Reshaping a minibinder for a PK_C domain-containing protein

The target is a PK_C domain-containing protein from Hymenolepididae, possibly a single domain of it: SVVSVVTAGPCCPVIAITRHPQVARHLRAYRGLFPFVYTGEKLESWSEDMDMRINAAVTAARRAGIVHPQNNVIIVTGSIAGSGNTNTMQVFQVS

The starting binder is a helical miniprotein of 83 residues: MSEREKKVEEIEREMPKEASEALKEIAKQGISIMIFAIAIAAVLSIIEKYYEKYPEILKDPDVMSSIASKLLELVKEMMEENQ

The predicted pose of the binder on its target:
Amino acid sequence: SVVSVVTAGPCCPVIAITRHPQVARHLRAYRGLFPFVYTGEKLESWSEDMDMRINAAVTAARRAGIVHPQNNVIIVTGSIAGSGNTNTMQVFQVS
Amino acid sequence: MSEREKKVEEIEREMPKEASEALKEIAKQGISIMIFAIAIAAVLSIIEKYYEKYPEILKDPDVMSSIASKLLELVKEMMEENQ
Repeated sequence: SVVSVVTAGPCCPVIAITRHPQVARHLRAYRGLFPFVYTGEKLESWSEDMDMRINAAVTAARRAGIVHPQNNVIIVTGSIAGSGNTNTMQVFQVS
Repeated sequence: MSEREKKVEEIEREMPKEASEALKEIAKQGISIMIFAIAIAAVLSIIEKYYEKYPEILKDPDVMSSIASKLLELVKEMMEENQ
């Protein structure tokens, strides 16, 4: 299936961060994709806002047993155009 | 048809069109875990772009669910066409 093909051979999980529960619900169809709904307040600083979202998502993934210290994870999130949004996907090493 | 209903129809036409165009550009690079992640990031970014523009419409969970389903189906099609 598409879900099997998409997750066939990922070397690390993909964490998808969204503000929308509906989007997260649909993302759960992808094996190897960890959707996380971020409900925190949007910060004025893009980099601080991104850090807060990533830390919350990784904390949730660690609690769920999906990631462990020293693992690499791929973080994907949406961003608003025109606000320094070149880092909508990054590799993050769990501390 | 109400102004709201006309706007919903416009969004449901335009968002998938924009996503399809973006995914075609991504697919030119072939398929890997990194390309899949970039495709998902693109879909999430398009959702945020339209949400900022039309929050009164996209805050409706039925509208958002319908759009999310359509956009993720485009990711599935991209993955299948480039296998």

The site has a hydrophobic center that includes target L27, V76 and M89. The binder's second helix covers it with A37, I40, A41 and L44, while its fourth helix follows target Q22, V23, H26 and Y30. All structures and binding outcomes here come from computation, with no experiments behind them. Each mutant is built from the best binder so far, called the parent sequence, and compared with it.

With F36M+E48F+A68H, the modelled interaction gets much weaker. In the parent sequence, F36 rests on target Y30, E48 hydrogen-bonds to target H20, and A68 fits against target V23 and H26. The mutant cannot be placed reliably, so its contacts offer no explanation, though a histidine might crowd the space that suits alanine.

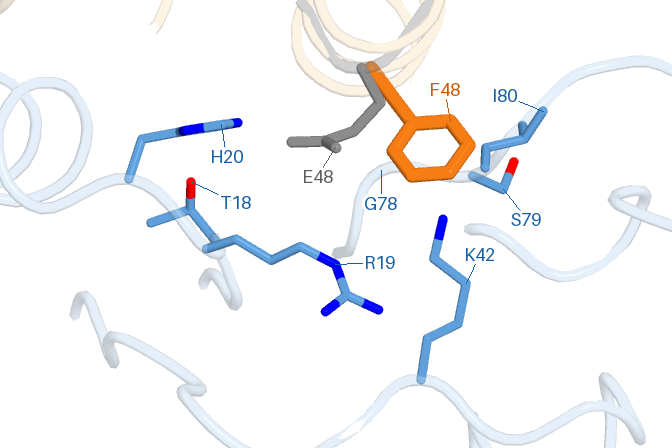
E48F laid onto the parent pose near target H20 and G78, with the old side chain gray, the new one orange and target residues blue. Dashes in these pictures mark polar contacts in a single prediction; the description keeps to bonds found in a majority of the models.

I38Q+S65D makes the modelled interaction stronger. Binder D65 keeps the serine's hydrogen bonds to target H26, and adds packing on target Q22 and a salt bridge to target R25. Binder Q38 largely lets go of target M89, while binder K76 gains a backbone hydrogen bond with target Y30. The new charge pair is a plausible cause, although neither replacement is tested alone. Both enter the parent sequence.

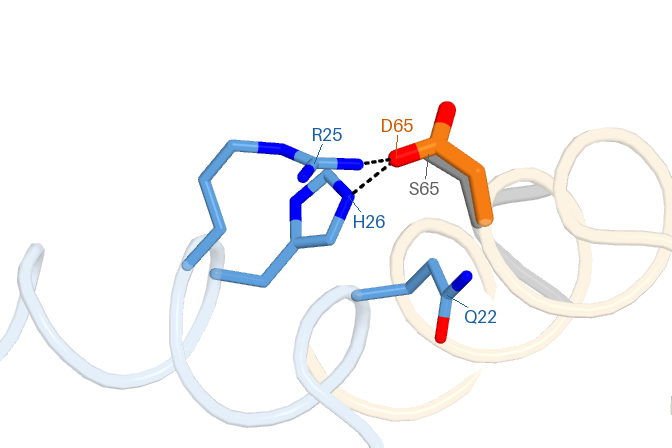
S65D beside target Q22, R25 and H26.

I40W+S69L gives a weaker modelled interaction. Binder L69 makes fuller contact with target H26 than serine does, but W40 trades target V76 for Y30. Binder F36 and K76 both lose their hold on that tyrosine, suggesting that the bulky indole competes with its neighbors.

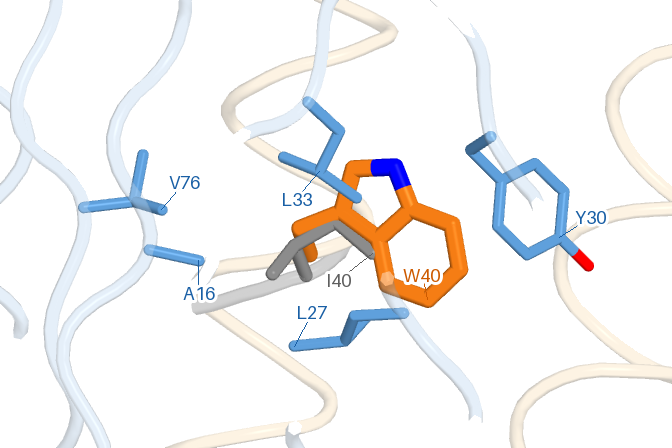
I40W among target L27, Y30, L33 and V76.

For S45Y+E48Q+K76Q, the modelled interaction weakens. Each replacement removes a hydrogen bond: from S45 to the backbone of target S79, from E48 to target H20, and from K76 to target Y30. The new tyrosine leans on target I80, but the glutamines only graze their partners, so the added packing may be too little compensation.

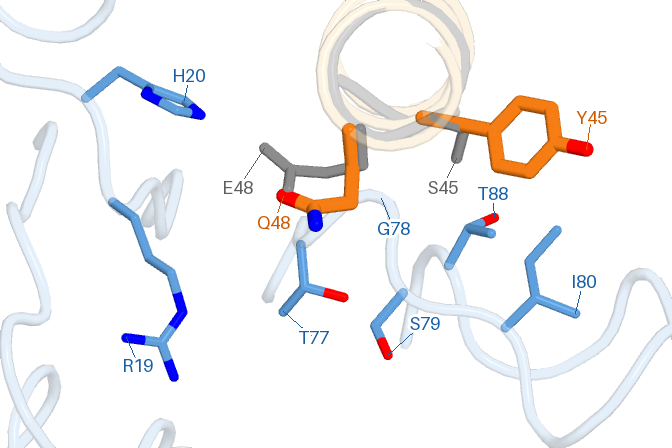
S45Y and E48Q near target H20, S79 and I80.

F36Y+I47L+M64Y leaves the modelled interaction far weaker. Binder F36 lies against target V5, Y30 and L33, whereas Y36 meets target P10 instead, perhaps because its hydroxyl suits the hydrophobic patch poorly. Binder L47 retains target V23 and Y64 reaches it too, but binder A68 loses both target V23 and H26.

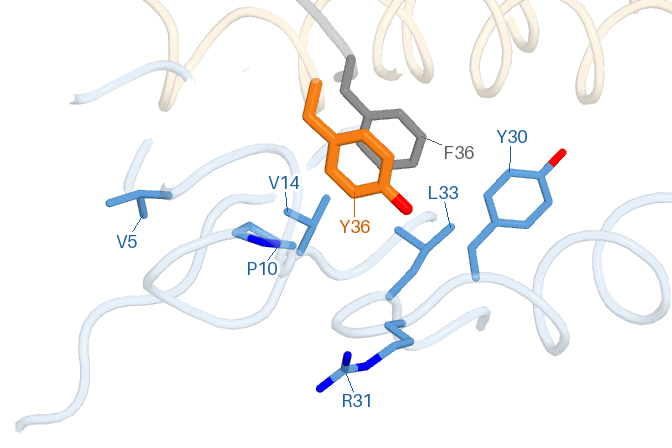
F36Y with target V5, P10, Y30 and L33.

After E9L+E48D+S69A, the modelled interaction is about the same. The shorter D48 gives up the hydrogen bond to target H20 and sits against target G78, so that bond appears dispensable. Binder position 9 has no lasting target contact, and position 69 only brushes target H26 with either side chain. The parent sequence stays.

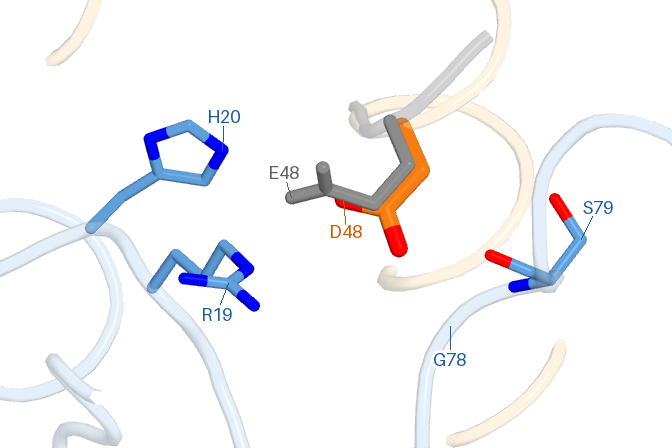
E48D near target H20 and G78.

The modelled interaction gets weaker with L72F+V75Y. Binder F72 keeps the leucine's contacts and adds target V23, while Y75 settles on target Y30, which valine hardly reaches. Elsewhere, however, binder F36 loses target Y30, I33 loses target I74, and S45 loses its bond to target S79. Extra bulk on the fourth helix may disturb how the second one sits.

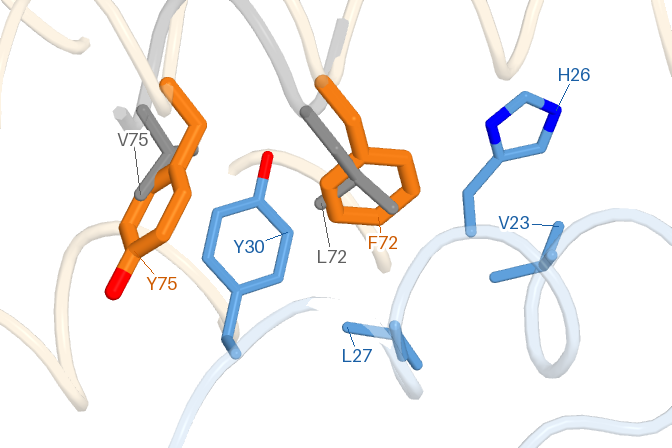
L72F and V75Y along target V23, H26, L27 and Y30.

L44F+A68V weakens the modelled interaction. Binder L44 touches target V76 and T77, and phenylalanine extends that reach to target A16, I17, T18, V23 and L27. Binder V68 keeps the alanine's partners. Yet binder I40 comes away from target L27 and L33, and A41 from target V76, so the ring seems to gain its contacts at its neighbors' expense.

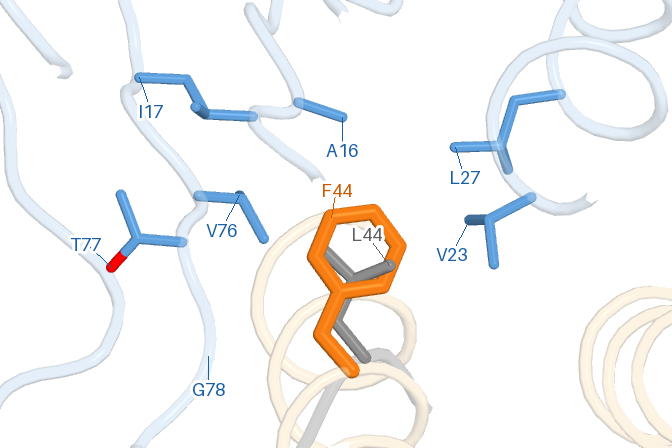
L44F among target A16, I17, L27, V76 and T77.

With V75Y+K76W+Q83H, the modelled interaction becomes much weaker. Binder Y75 again meets target Y30, but W76 loses the lysine's packing on target V3 and its backbone hydrogen bond with Y30. Binder position 83 has no stable partner either way. The bond from binder S45 to target S79 disappears, as in the other V75Y mutant, and new packing by binder F36 and I40 apparently cannot offset the losses.

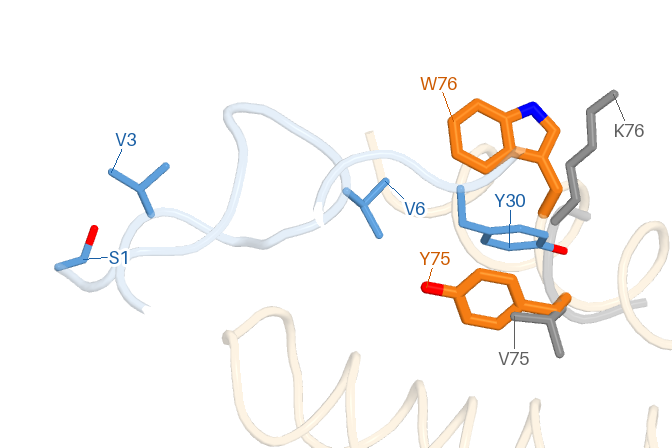
K76W and V75Y near target V3, V6 and Y30.

L44H+L72V+E80L produces a far weaker modelled interaction, with no dependable pose to inspect. In the parent sequence, L44 covers target V76 and T77, L72 covers target H26 and L27, and E80 has no regular partner. Burying a polar histidine and shortening a hydrophobic side chain could both be costly.

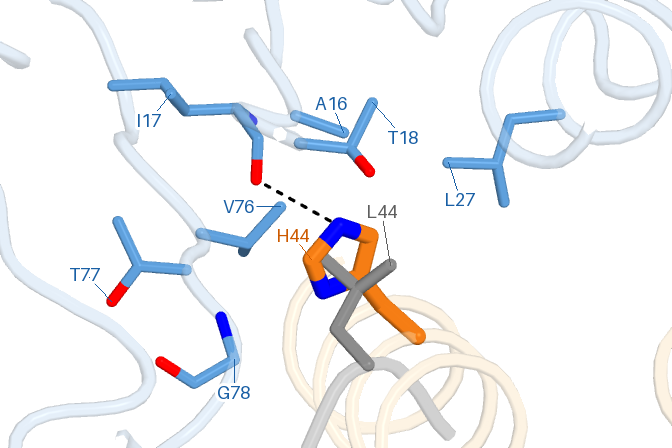
L44H with target L27, V76 and T77.

A41M+L72I+E80Q leaves the modelled interaction essentially unchanged. Binder M41 adds target M89 to the alanine's contacts with V76 and T88, I72 preserves the leucine's contacts, and Q80 stays free. Against that, binder I40 loses target L27 and D65 loses its backbone hydrogen bond with target H26. Gains and losses may cancel, and the replacements are not kept.

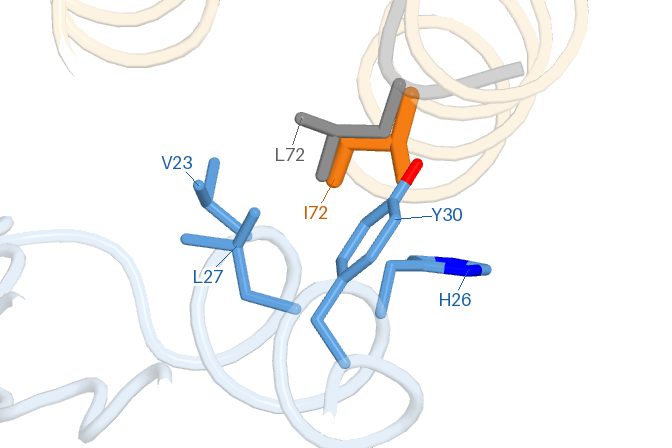
L72I beside target H26, L27 and Y30.

Under F36A+E52D+D65K, the modelled interaction gets weaker. Binder K65 loses the salt bridge to target R25 and the hydrogen bonds to target H26, as might be expected of a positive charge beside arginine. Binder A36 is too short to cover the phenylalanine's patch, and D52 leaves target A81. With these losses arriving together, the charge reversal cannot take all the blame.

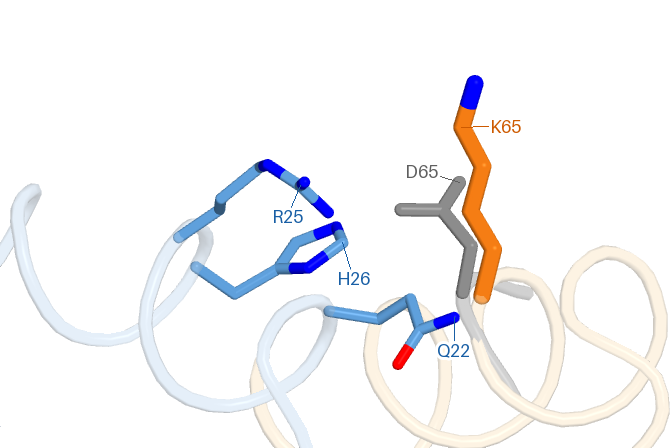
D65K beside target Q22, R25 and H26.

L44T+I47Y+M64Y weakens the modelled interaction greatly. In the parent sequence, L44 lies on target V76 and T77, I47 on target V23, and M64 on target H20 and Q22. No trustworthy arrangement emerges for the mutant. One possibility is that threonine underfills the hydrophobic center while the tyrosines crowd its edge.

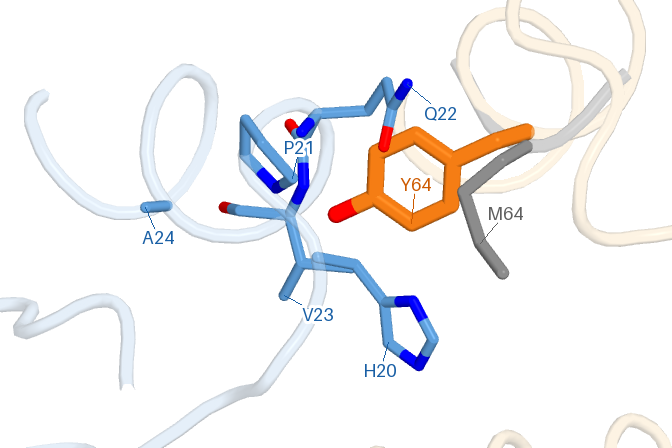
M64Y laid onto the parent pose near target H20, Q22 and V23.

With I31A+I33T+E52Y, the modelled interaction gets stronger. Binder I33 packs against target V14 and I74, whereas T33 only skims target V5, V6, A8 and G9. Binder Y52 touches target A81 as the glutamate does, loop position 31 remains off the interface, and K76 loses its bond with target Y30. The contacts do not explain the gain. All three replacements join the parent sequence.

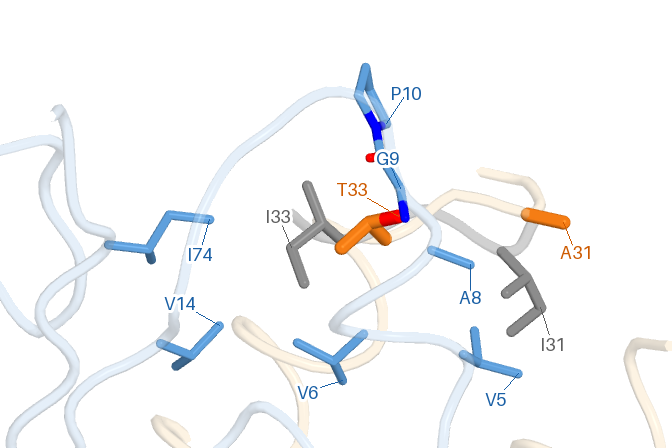
I33T and I31A with target V5, V6, V14 and I74.

V8A+E48D makes no appreciable difference to the modelled interaction and is set aside. Binder position 8, in the first helix, has no persistent target contact. D48 again exchanges the hydrogen bond to target H20 for packing on target G78, which supports the idea that either acidic residue serves here.

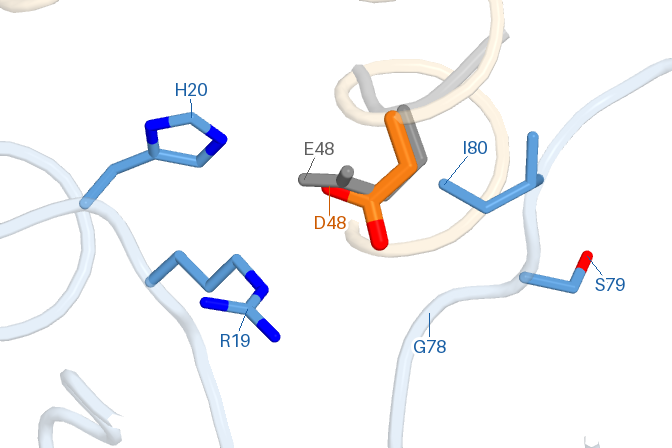
E48D with target H20, G78 and S79.

A27G+Y52E+S69G strengthens the modelled interaction. Binder position 27 is away from the interface, and G69, like the serine, scarcely meets target H26. The restored E52 lacks the tyrosine's contact with target A81, and binder Q38 loses packing on target M89. These contacts give no clear reason for the improvement, but tyrosine at position 52 is evidently not required. This mutant becomes the parent sequence.

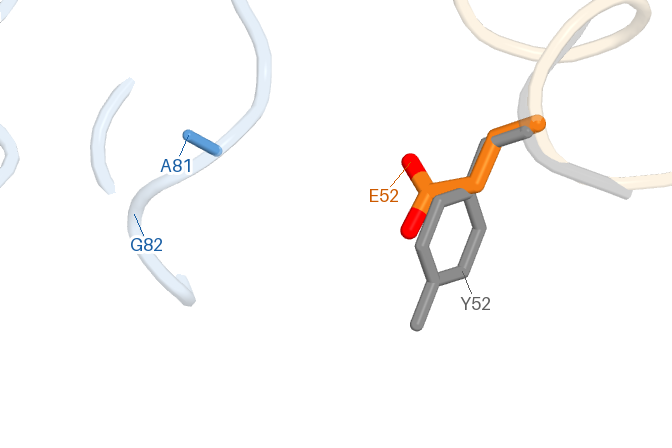
Y52E near target A81 and G82.

For F36Y+L44F+V75T, the modelled interaction is weaker. The binder shifts, and its Y36 leaves target V6, Y30 and L33 to hydrogen-bond with the backbone of target R31. Binder F44 again spreads across the center, and T75 rests on target Y30. Despite other new contacts, binder A37 loses target M89 and I40 loses target L27 and V76, suggesting once more that the existing central packing is worth more.

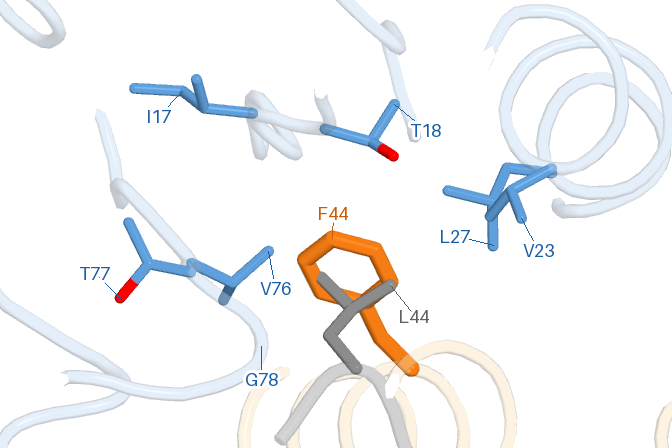
L44F among target I17, T18, V23, L27 and V76.

The best design overall carries A27G+I31A+I33T+I38Q+S65D+S69G. Its interface is predicted with confidence, and its modelled interaction is much stronger than that of the starting binder.

Its sequence is: MSEREKKVEEIEREMPKEASEALKEIGKQGASTMIFAQAIAAVLSIIEKYYEKYPEILKDPDVMDSIAGKLLELVKEMMEENQ

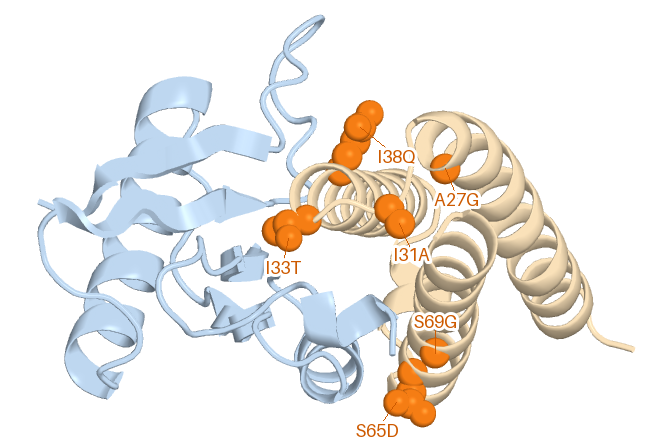
The final complex, with the target pale blue, the binder pale orange and side chains that differ from the start as orange spheres.

Against this target, the predictions favor a center of modestly sized hydrophobic side chains. Binder M34, A37, I40, A41 and L44 cover target I74, M89, L27 and V76, with binder F36 against target V6, Y30 and L33. Binder I47, Y51, M64, A68 and L72 continue the surface along the target stretch from H20 to Y30. Methionine at binder position 41 and isoleucine at 72 are tolerated together.

At the polar edge, the predictions favor aspartate at binder position 65, facing target R25 and H26, and either glutamate or aspartate at binder position 48. Small or polar residues at binder positions 27, 31, 33, 38 and 69 accompany the gains, though their separate contributions are unknown.

The binder replacements to avoid, all judged in combinations, are lysine at 65, polar residues at 44, departures from phenylalanine at 36, and aromatic rings at 40, 44, 64, 72 or 75. Such rings often make new contacts while other residues lose theirs, and the predictions favor side chains that let both helices stay seated.